Q: The target is a DUF6884 domain-containing protein from Candidatus Methanofastidiosa, and the binder is a nanobody.

Target: MKVLLATACGAKKNKGKMPAIDLYKSSRIKAVYNRKNGADFAVLSAKYGLLYPDRIIKDYEQVLDSRGMHKLMPQVIEFIDKYELIVFFKGGSREEYRELIKQASEAINKPLILIGNRNQEDIGKIEELLLKCTKGDLEKIDEIAPSIETYNLP

Starting design: DVQLVESGGGSVQAGGSLRLSCAASGRTSSIETMAWFRQAPGKEREFVVAIDLDDGTTSYADSVKGRFTISVDNAKDTVYLQMNSLKPEDTAVYYCAAIGPSSSRSRVYFYWGLGTQVTVSS

How does the nanobody sit?

A: It lies across a mostly helical surface. CDR3 reaches from the target's Ser66 and His70 to Glu95, Glu99 and Ala107, CDR1 and CDR2 meet Arg67 and Lys71, and framework aromatics cover Pro74 and Ile77. Numbering is sequential along each chain, not by antibody convention. All structures and binding effects here are a prediction model's presumably sensible guesses, not measurements.

Q: Each round builds on the baseline, the best design so far. What does F110W do?

A: Phe110 in CDR3 rests against the target's Met73, Ile77 and Ala107. The mutation is computed to be strongly unfavorable. No reliable binding arrangement emerges, perhaps because tryptophan is too large for this hydrophobic patch.

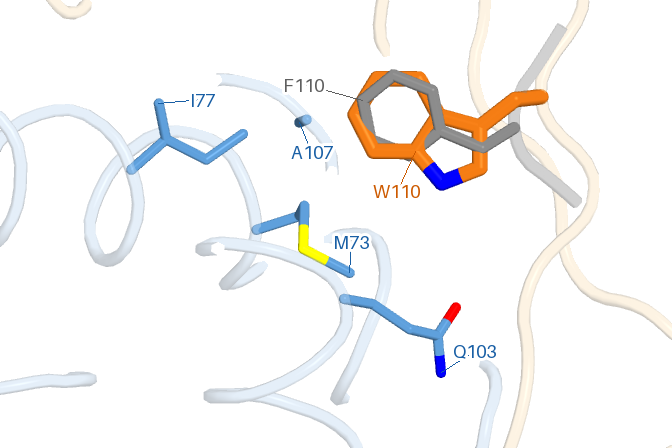
F110W, with the old side chain gray, the new one orange, and target Met73, Ile77, Gln103 and Ala107 blue. These views use one predicted model apiece and draw its polar contacts as dashes; the discussion ignores those that don't recur across predictions.

Q: And S106P?

A: Ser106 in CDR3 hydrogen-bonds to target Glu95 and touches Glu96 and Glu99. Proline underperforms badly in silico, leaving the binder's placement uncertain. Its ring may force an unsuitable loop shape.

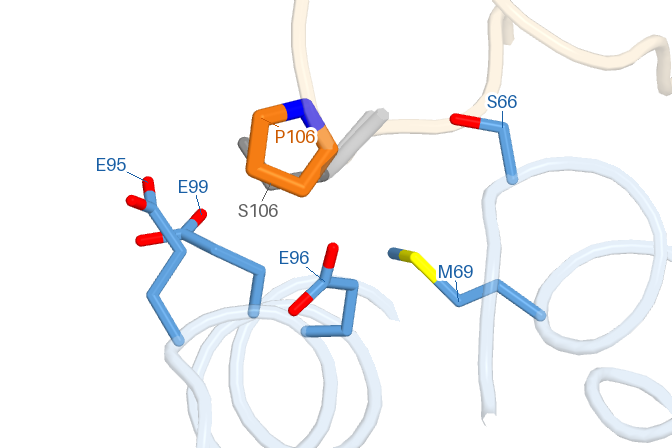
S106P beside target Glu95, Glu96 and Glu99.

Q: What about Y109I?

A: Tyr109 in CDR3 has no consistent target contact. The mutation is computed to be favorable and enters the baseline. Isoleucine makes no lasting contact either, and binder Pro101 and Arg105 lose touch with target His70 and Glu96, respectively. The contacts don't explain the gain.

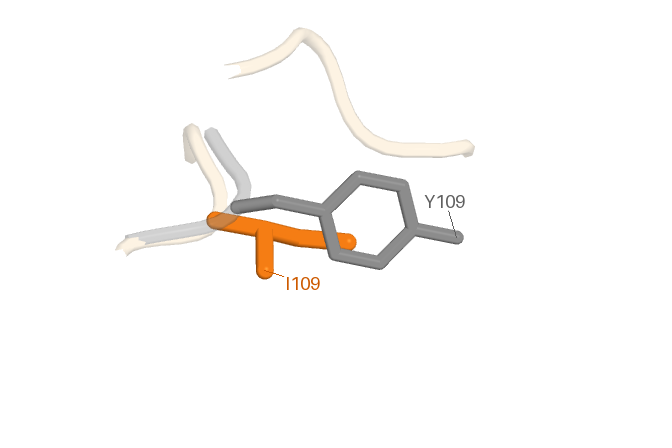
Y109I, with no target residue near enough to show.

Q: How does S104A fare?

A: Ser104 in CDR3 only grazes target Ser66. Alanine underperforms in silico. It grazes the same residue, but hydrogen bonds from binder Arg105 to target Ser66 and binder Ser106 to target Glu95 disappear, suggesting that serine helps shape the loop.

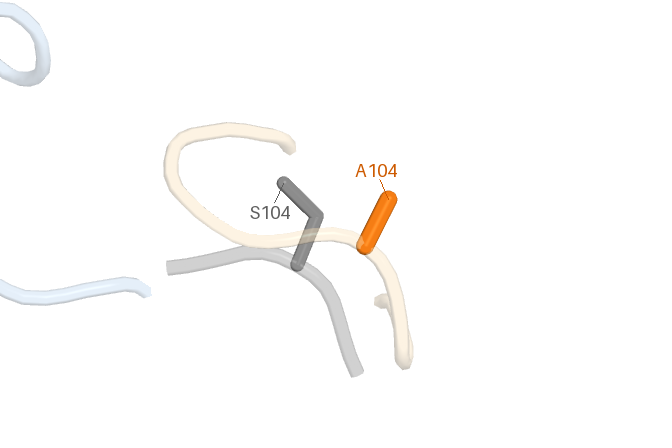
S104A, with no target residue drawn.

Q: What happens with E32G?

A: Glu32 in CDR1 forms a salt bridge with target Arg67 and a hydrogen bond with His70. Glycine outperforms it by a wide margin in silico and is kept. It only brushes target His70, while binder Pro101 regains contact there. Removing the side chain may let CDR3 settle better, outweighing the lost bonds.

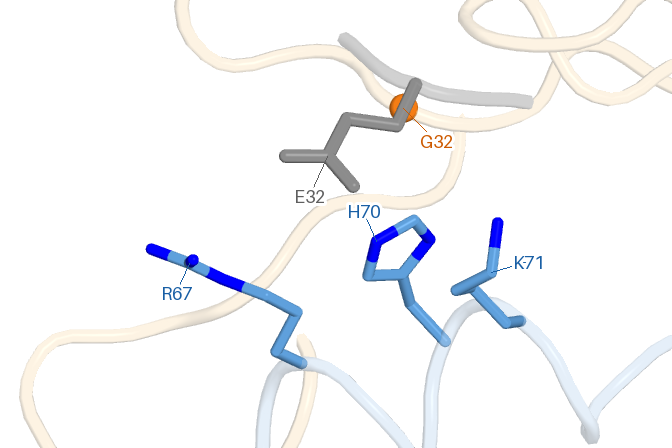
E32G near target Arg67, His70 and Lys71.

Q: And A50F?

A: Ala50 in CDR2 sits against target Pro74. The mutation is computed to be neutral, so alanine stays. Phenylalanine additionally reaches target Ile77 and Glu78, but binder Phe47 loses Pro74 and binder Ile99 loses target Met73. The gains and losses may cancel.

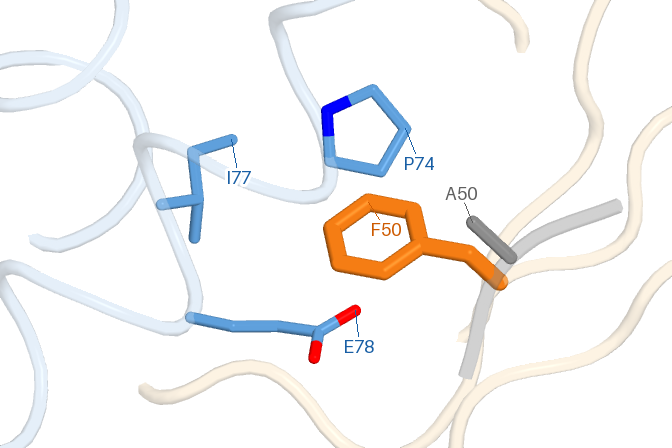
A50F with target Pro74, Ile77 and Glu78.

Q: What does F110Y do?

A: Binder Phe110 still covers target Met73, Ile77 and Ala107. In silico, tyrosine underperforms severely. It loses Ile77, and binder Trp112 loses Ala107. The added hydroxyl probably fits poorly in this nonpolar spot, consistent with the limited room that tryptophan suggests.

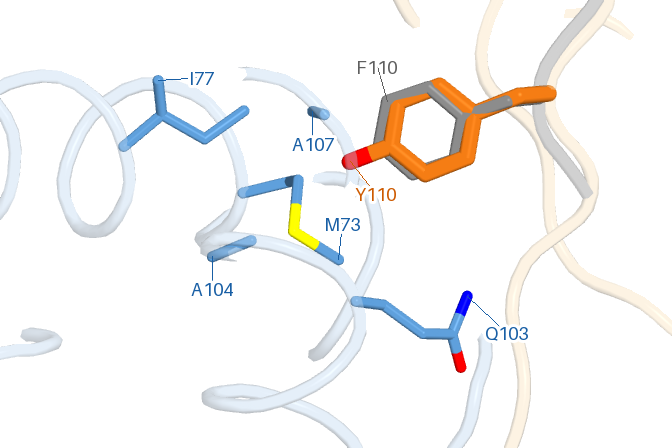
F110Y among target Met73, Ile77, Gln103 and Ala107.

Q: How about V108Y?

A: Val108 in CDR3 nestles against target Met69 and His70, its backbone hydrogen-bonding to Gln103. Tyrosine is computed to be highly unfavorable. No dependable complex is predicted, plausibly because the ring cannot fit.

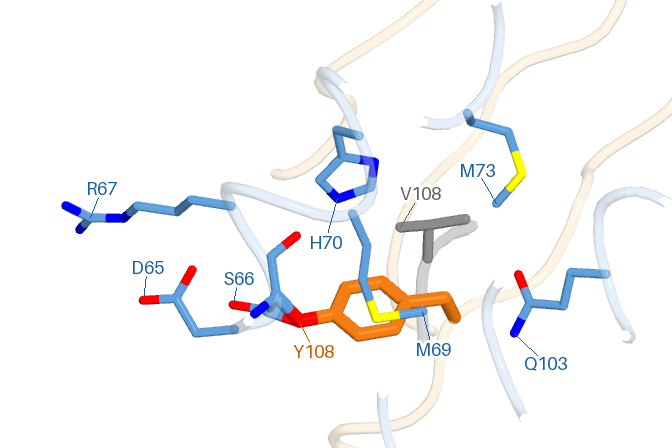
V108Y with target Met69, His70, Met73 and Gln103.

Q: What about R105G and R107K together?

A: In CDR3, Arg105 shares a backbone hydrogen bond with target Ser66 and lies near the target's similarly charged Arg94. Binder Arg107 bonds to Ser66, forms a salt bridge with target Glu99 and touches Gln103. The pair outperforms the baseline in silico, and both carry forward. Gly105 keeps the backbone bond, while Lys107 simply rests against Glu99. Less repulsion from Arg94 may help, but this round cannot credit either mutation alone.

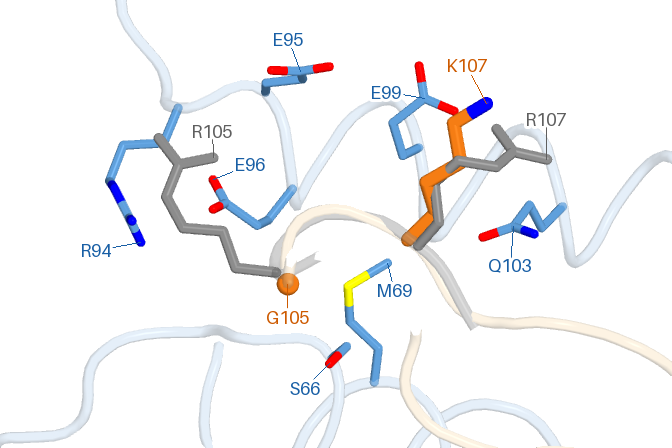
R105G and R107K near target Ser66, Arg94, Glu99 and Gln103.

Q: And G32N with P101T?

A: Binder Gly32 skims target His70, and Pro101 in CDR3 leans on target Ser66. This combination is computed to be very unfavorable, with no trustworthy placement. Crowding in CDR1 or the loss of proline's rigidity could be responsible, but the effects aren't separated.

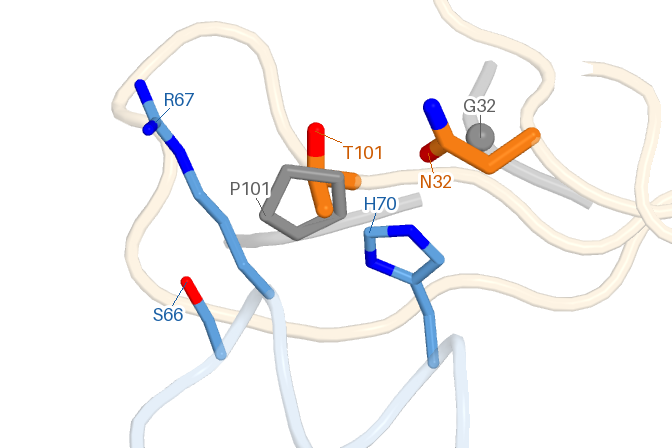
G32N and P101T beside target Ser66, Arg67 and His70.

Q: What comes of S106T?

A: Binder Ser106 now touches target Glu95 and Glu96. Threonine performs about equally in silico and is not adopted. It contacts only Glu96, so touching Glu95 appears dispensable.

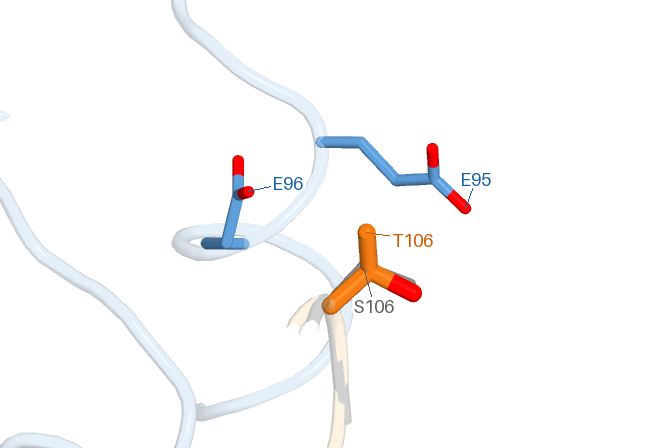
S106T with target Glu95 and Glu96.

Q: How does V108L do?

A: Binder Val108 now meets target Ser66, Met69 and His70, still bonding to Gln103. The mutation is computed to be unfavorable. Leucine keeps all of these and adds target Met73, but its extra bulk may strain a snug site, as tyrosine's seems to.

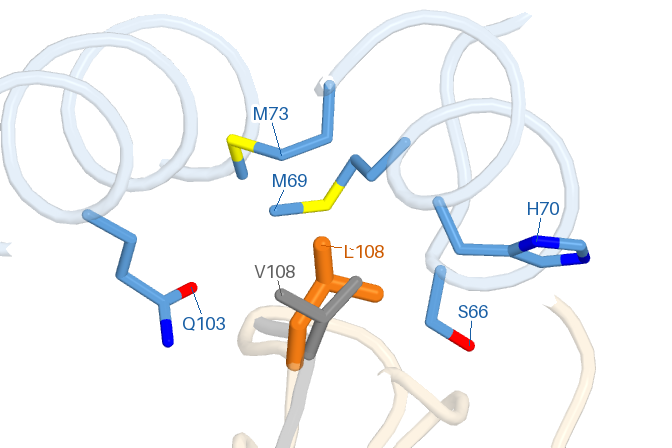
V108L among target Ser66, Met69, His70, Met73 and Gln103.

Q: And A50L?

A: Binder Ala50 touches target Pro74. Leucine underperforms heavily in silico. It retains that contact, but hydrogen bonds shift elsewhere and binder Phe37 loses target Ile77. The branched side chain may disturb the framework's seating.

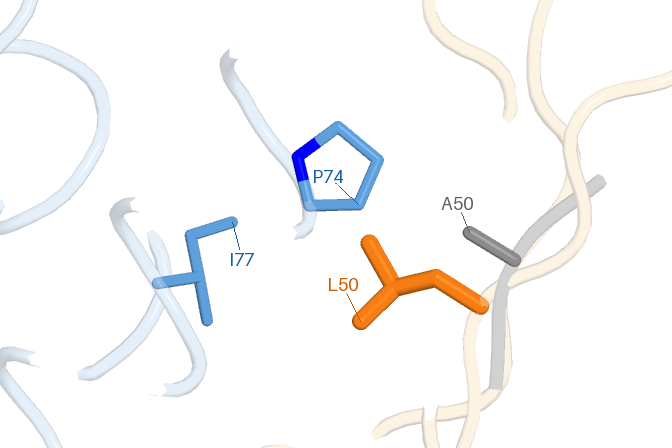
A50L near target Pro74 and Ile77.

Q: What does D54G change?

A: Asp54 in CDR2 has a salt bridge with target Lys71. The computed result is essentially unchanged, so the baseline stands. Glycine gives up the bridge, while binder Ser106 regains its hydrogen bond to target Glu95. Binder Asp52 also pairs with Lys71, which may make Asp54 redundant.

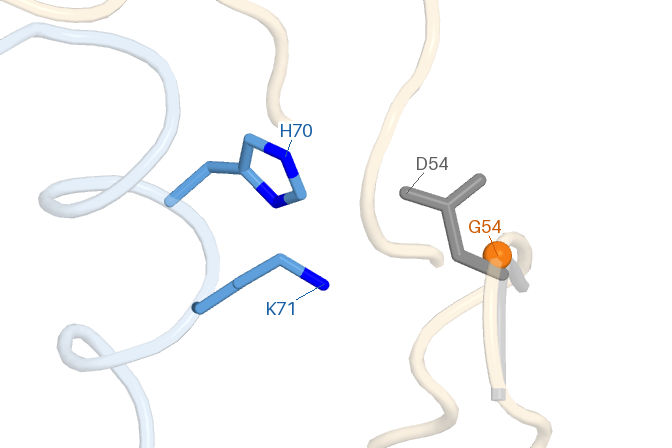
D54G beside target His70 and Lys71.

Q: What about A50W?

A: This again replaces the binder alanine on target Pro74, and is computed to be unfavorable. Tryptophan touches Pro74 and hydrogen-bonds to target Glu78, but binder Phe47 loses Pro74 and binder Glu44 loses its bond to target Asn109. Disturbed framework contacts may outweigh the additions, though the contacts don't clearly explain why leucine fares worse than the larger aromatics.

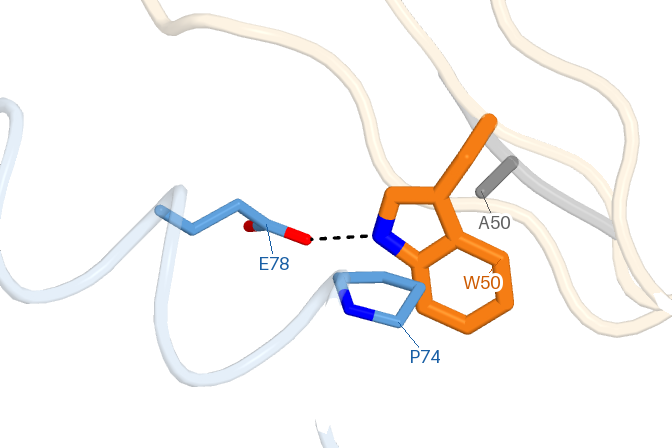
A50W with target Pro74 and Glu78.

Q: How does G105S fare?

A: Binder Gly105 bonds backbone to backbone with target Ser66. Serine comes out about level in silico, and glycine stays. The bond gives way to faint contact with target Asp65, Ser66 and Glu96, suggesting that neither it nor glycine is essential.

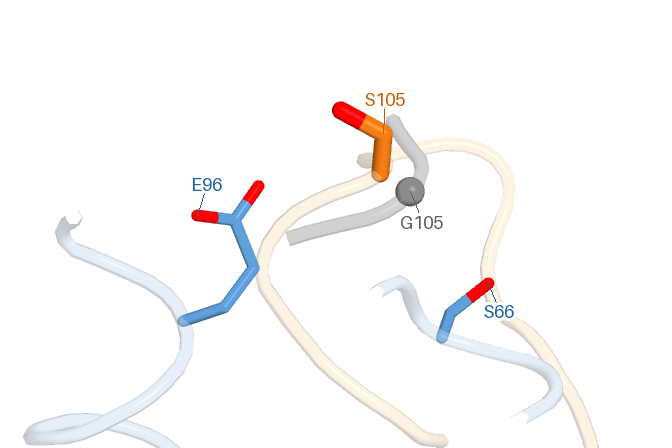
G105S near target Ser66 and Glu96.

Q: And A50E?

A: Binder Ala50 offers target Pro74 a nonpolar methyl group. Glutamate is computed to be sharply unfavorable, and the binder finds no convincing position. Burying a negative charge near target Glu78 is a likely cost.

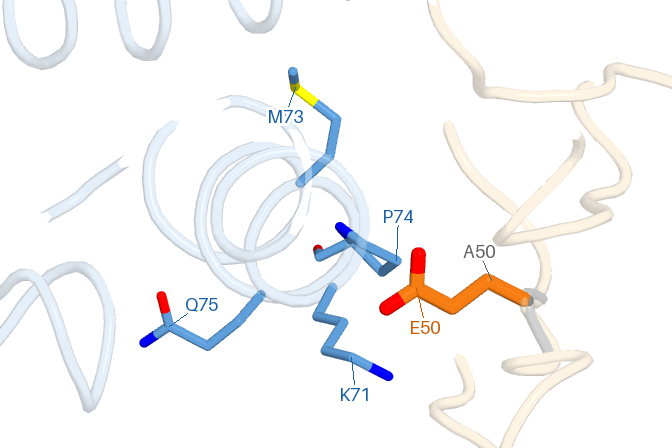
A50E laid onto the baseline's pose, with target Lys71, Met73, Pro74 and Gln75.

Q: Which design is best overall?

A: The one carrying E32G, R105G, R107K and Y109I. It far outperforms the start in silico, and its interface is confidently predicted.

Final design: DVQLVESGGGSVQAGGSLRLSCAASGRTSSIGTMAWFRQAPGKEREFVVAIDLDDGTTSYADSVKGRFTISVDNAKDTVYLQMNSLKPEDTAVYYCAAIGPSSSGSKVIFYWGLGTQVTVSS

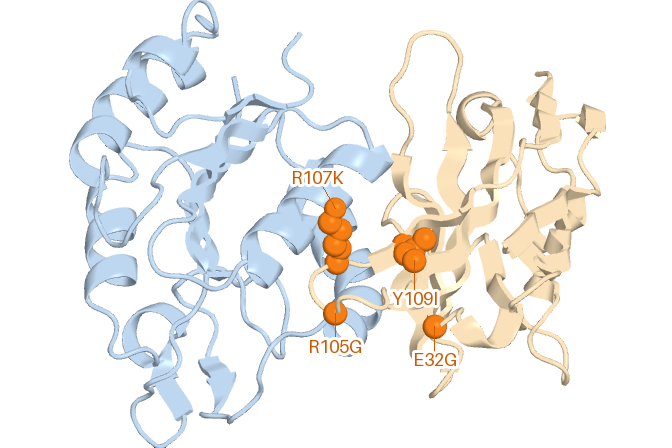
The final complex, with the target pale blue, the binder pale orange and the mutated side chains as orange spheres.

Q: What does this target want from a binder?

A: The predictions favor closely fitted hydrophobic contact: binder Val108 on target Met69 and His70, and binder Phe110 on target Met73 and Ala107, with the larger replacements tried best avoided. The framework's Phe37, Phe47 and Trp112 extend that surface, though none is varied. Against target Pro74, binder position 50 suits alanine and tolerates phenylalanine, but not leucine, tryptophan or glutamate.

Elsewhere on the binder, they favor glycine over glutamate at 32, serine at 104, isoleucine at 109, and a small uncharged residue at 105 together with lysine at 107. Position 106 accepts serine or threonine, but not proline. The salt bridges from positions 32 and 54 appear expendable, so predicted binding seems to depend more on preserving the snug hydrophobic fit and the shape of CDR3 than on adding contacts.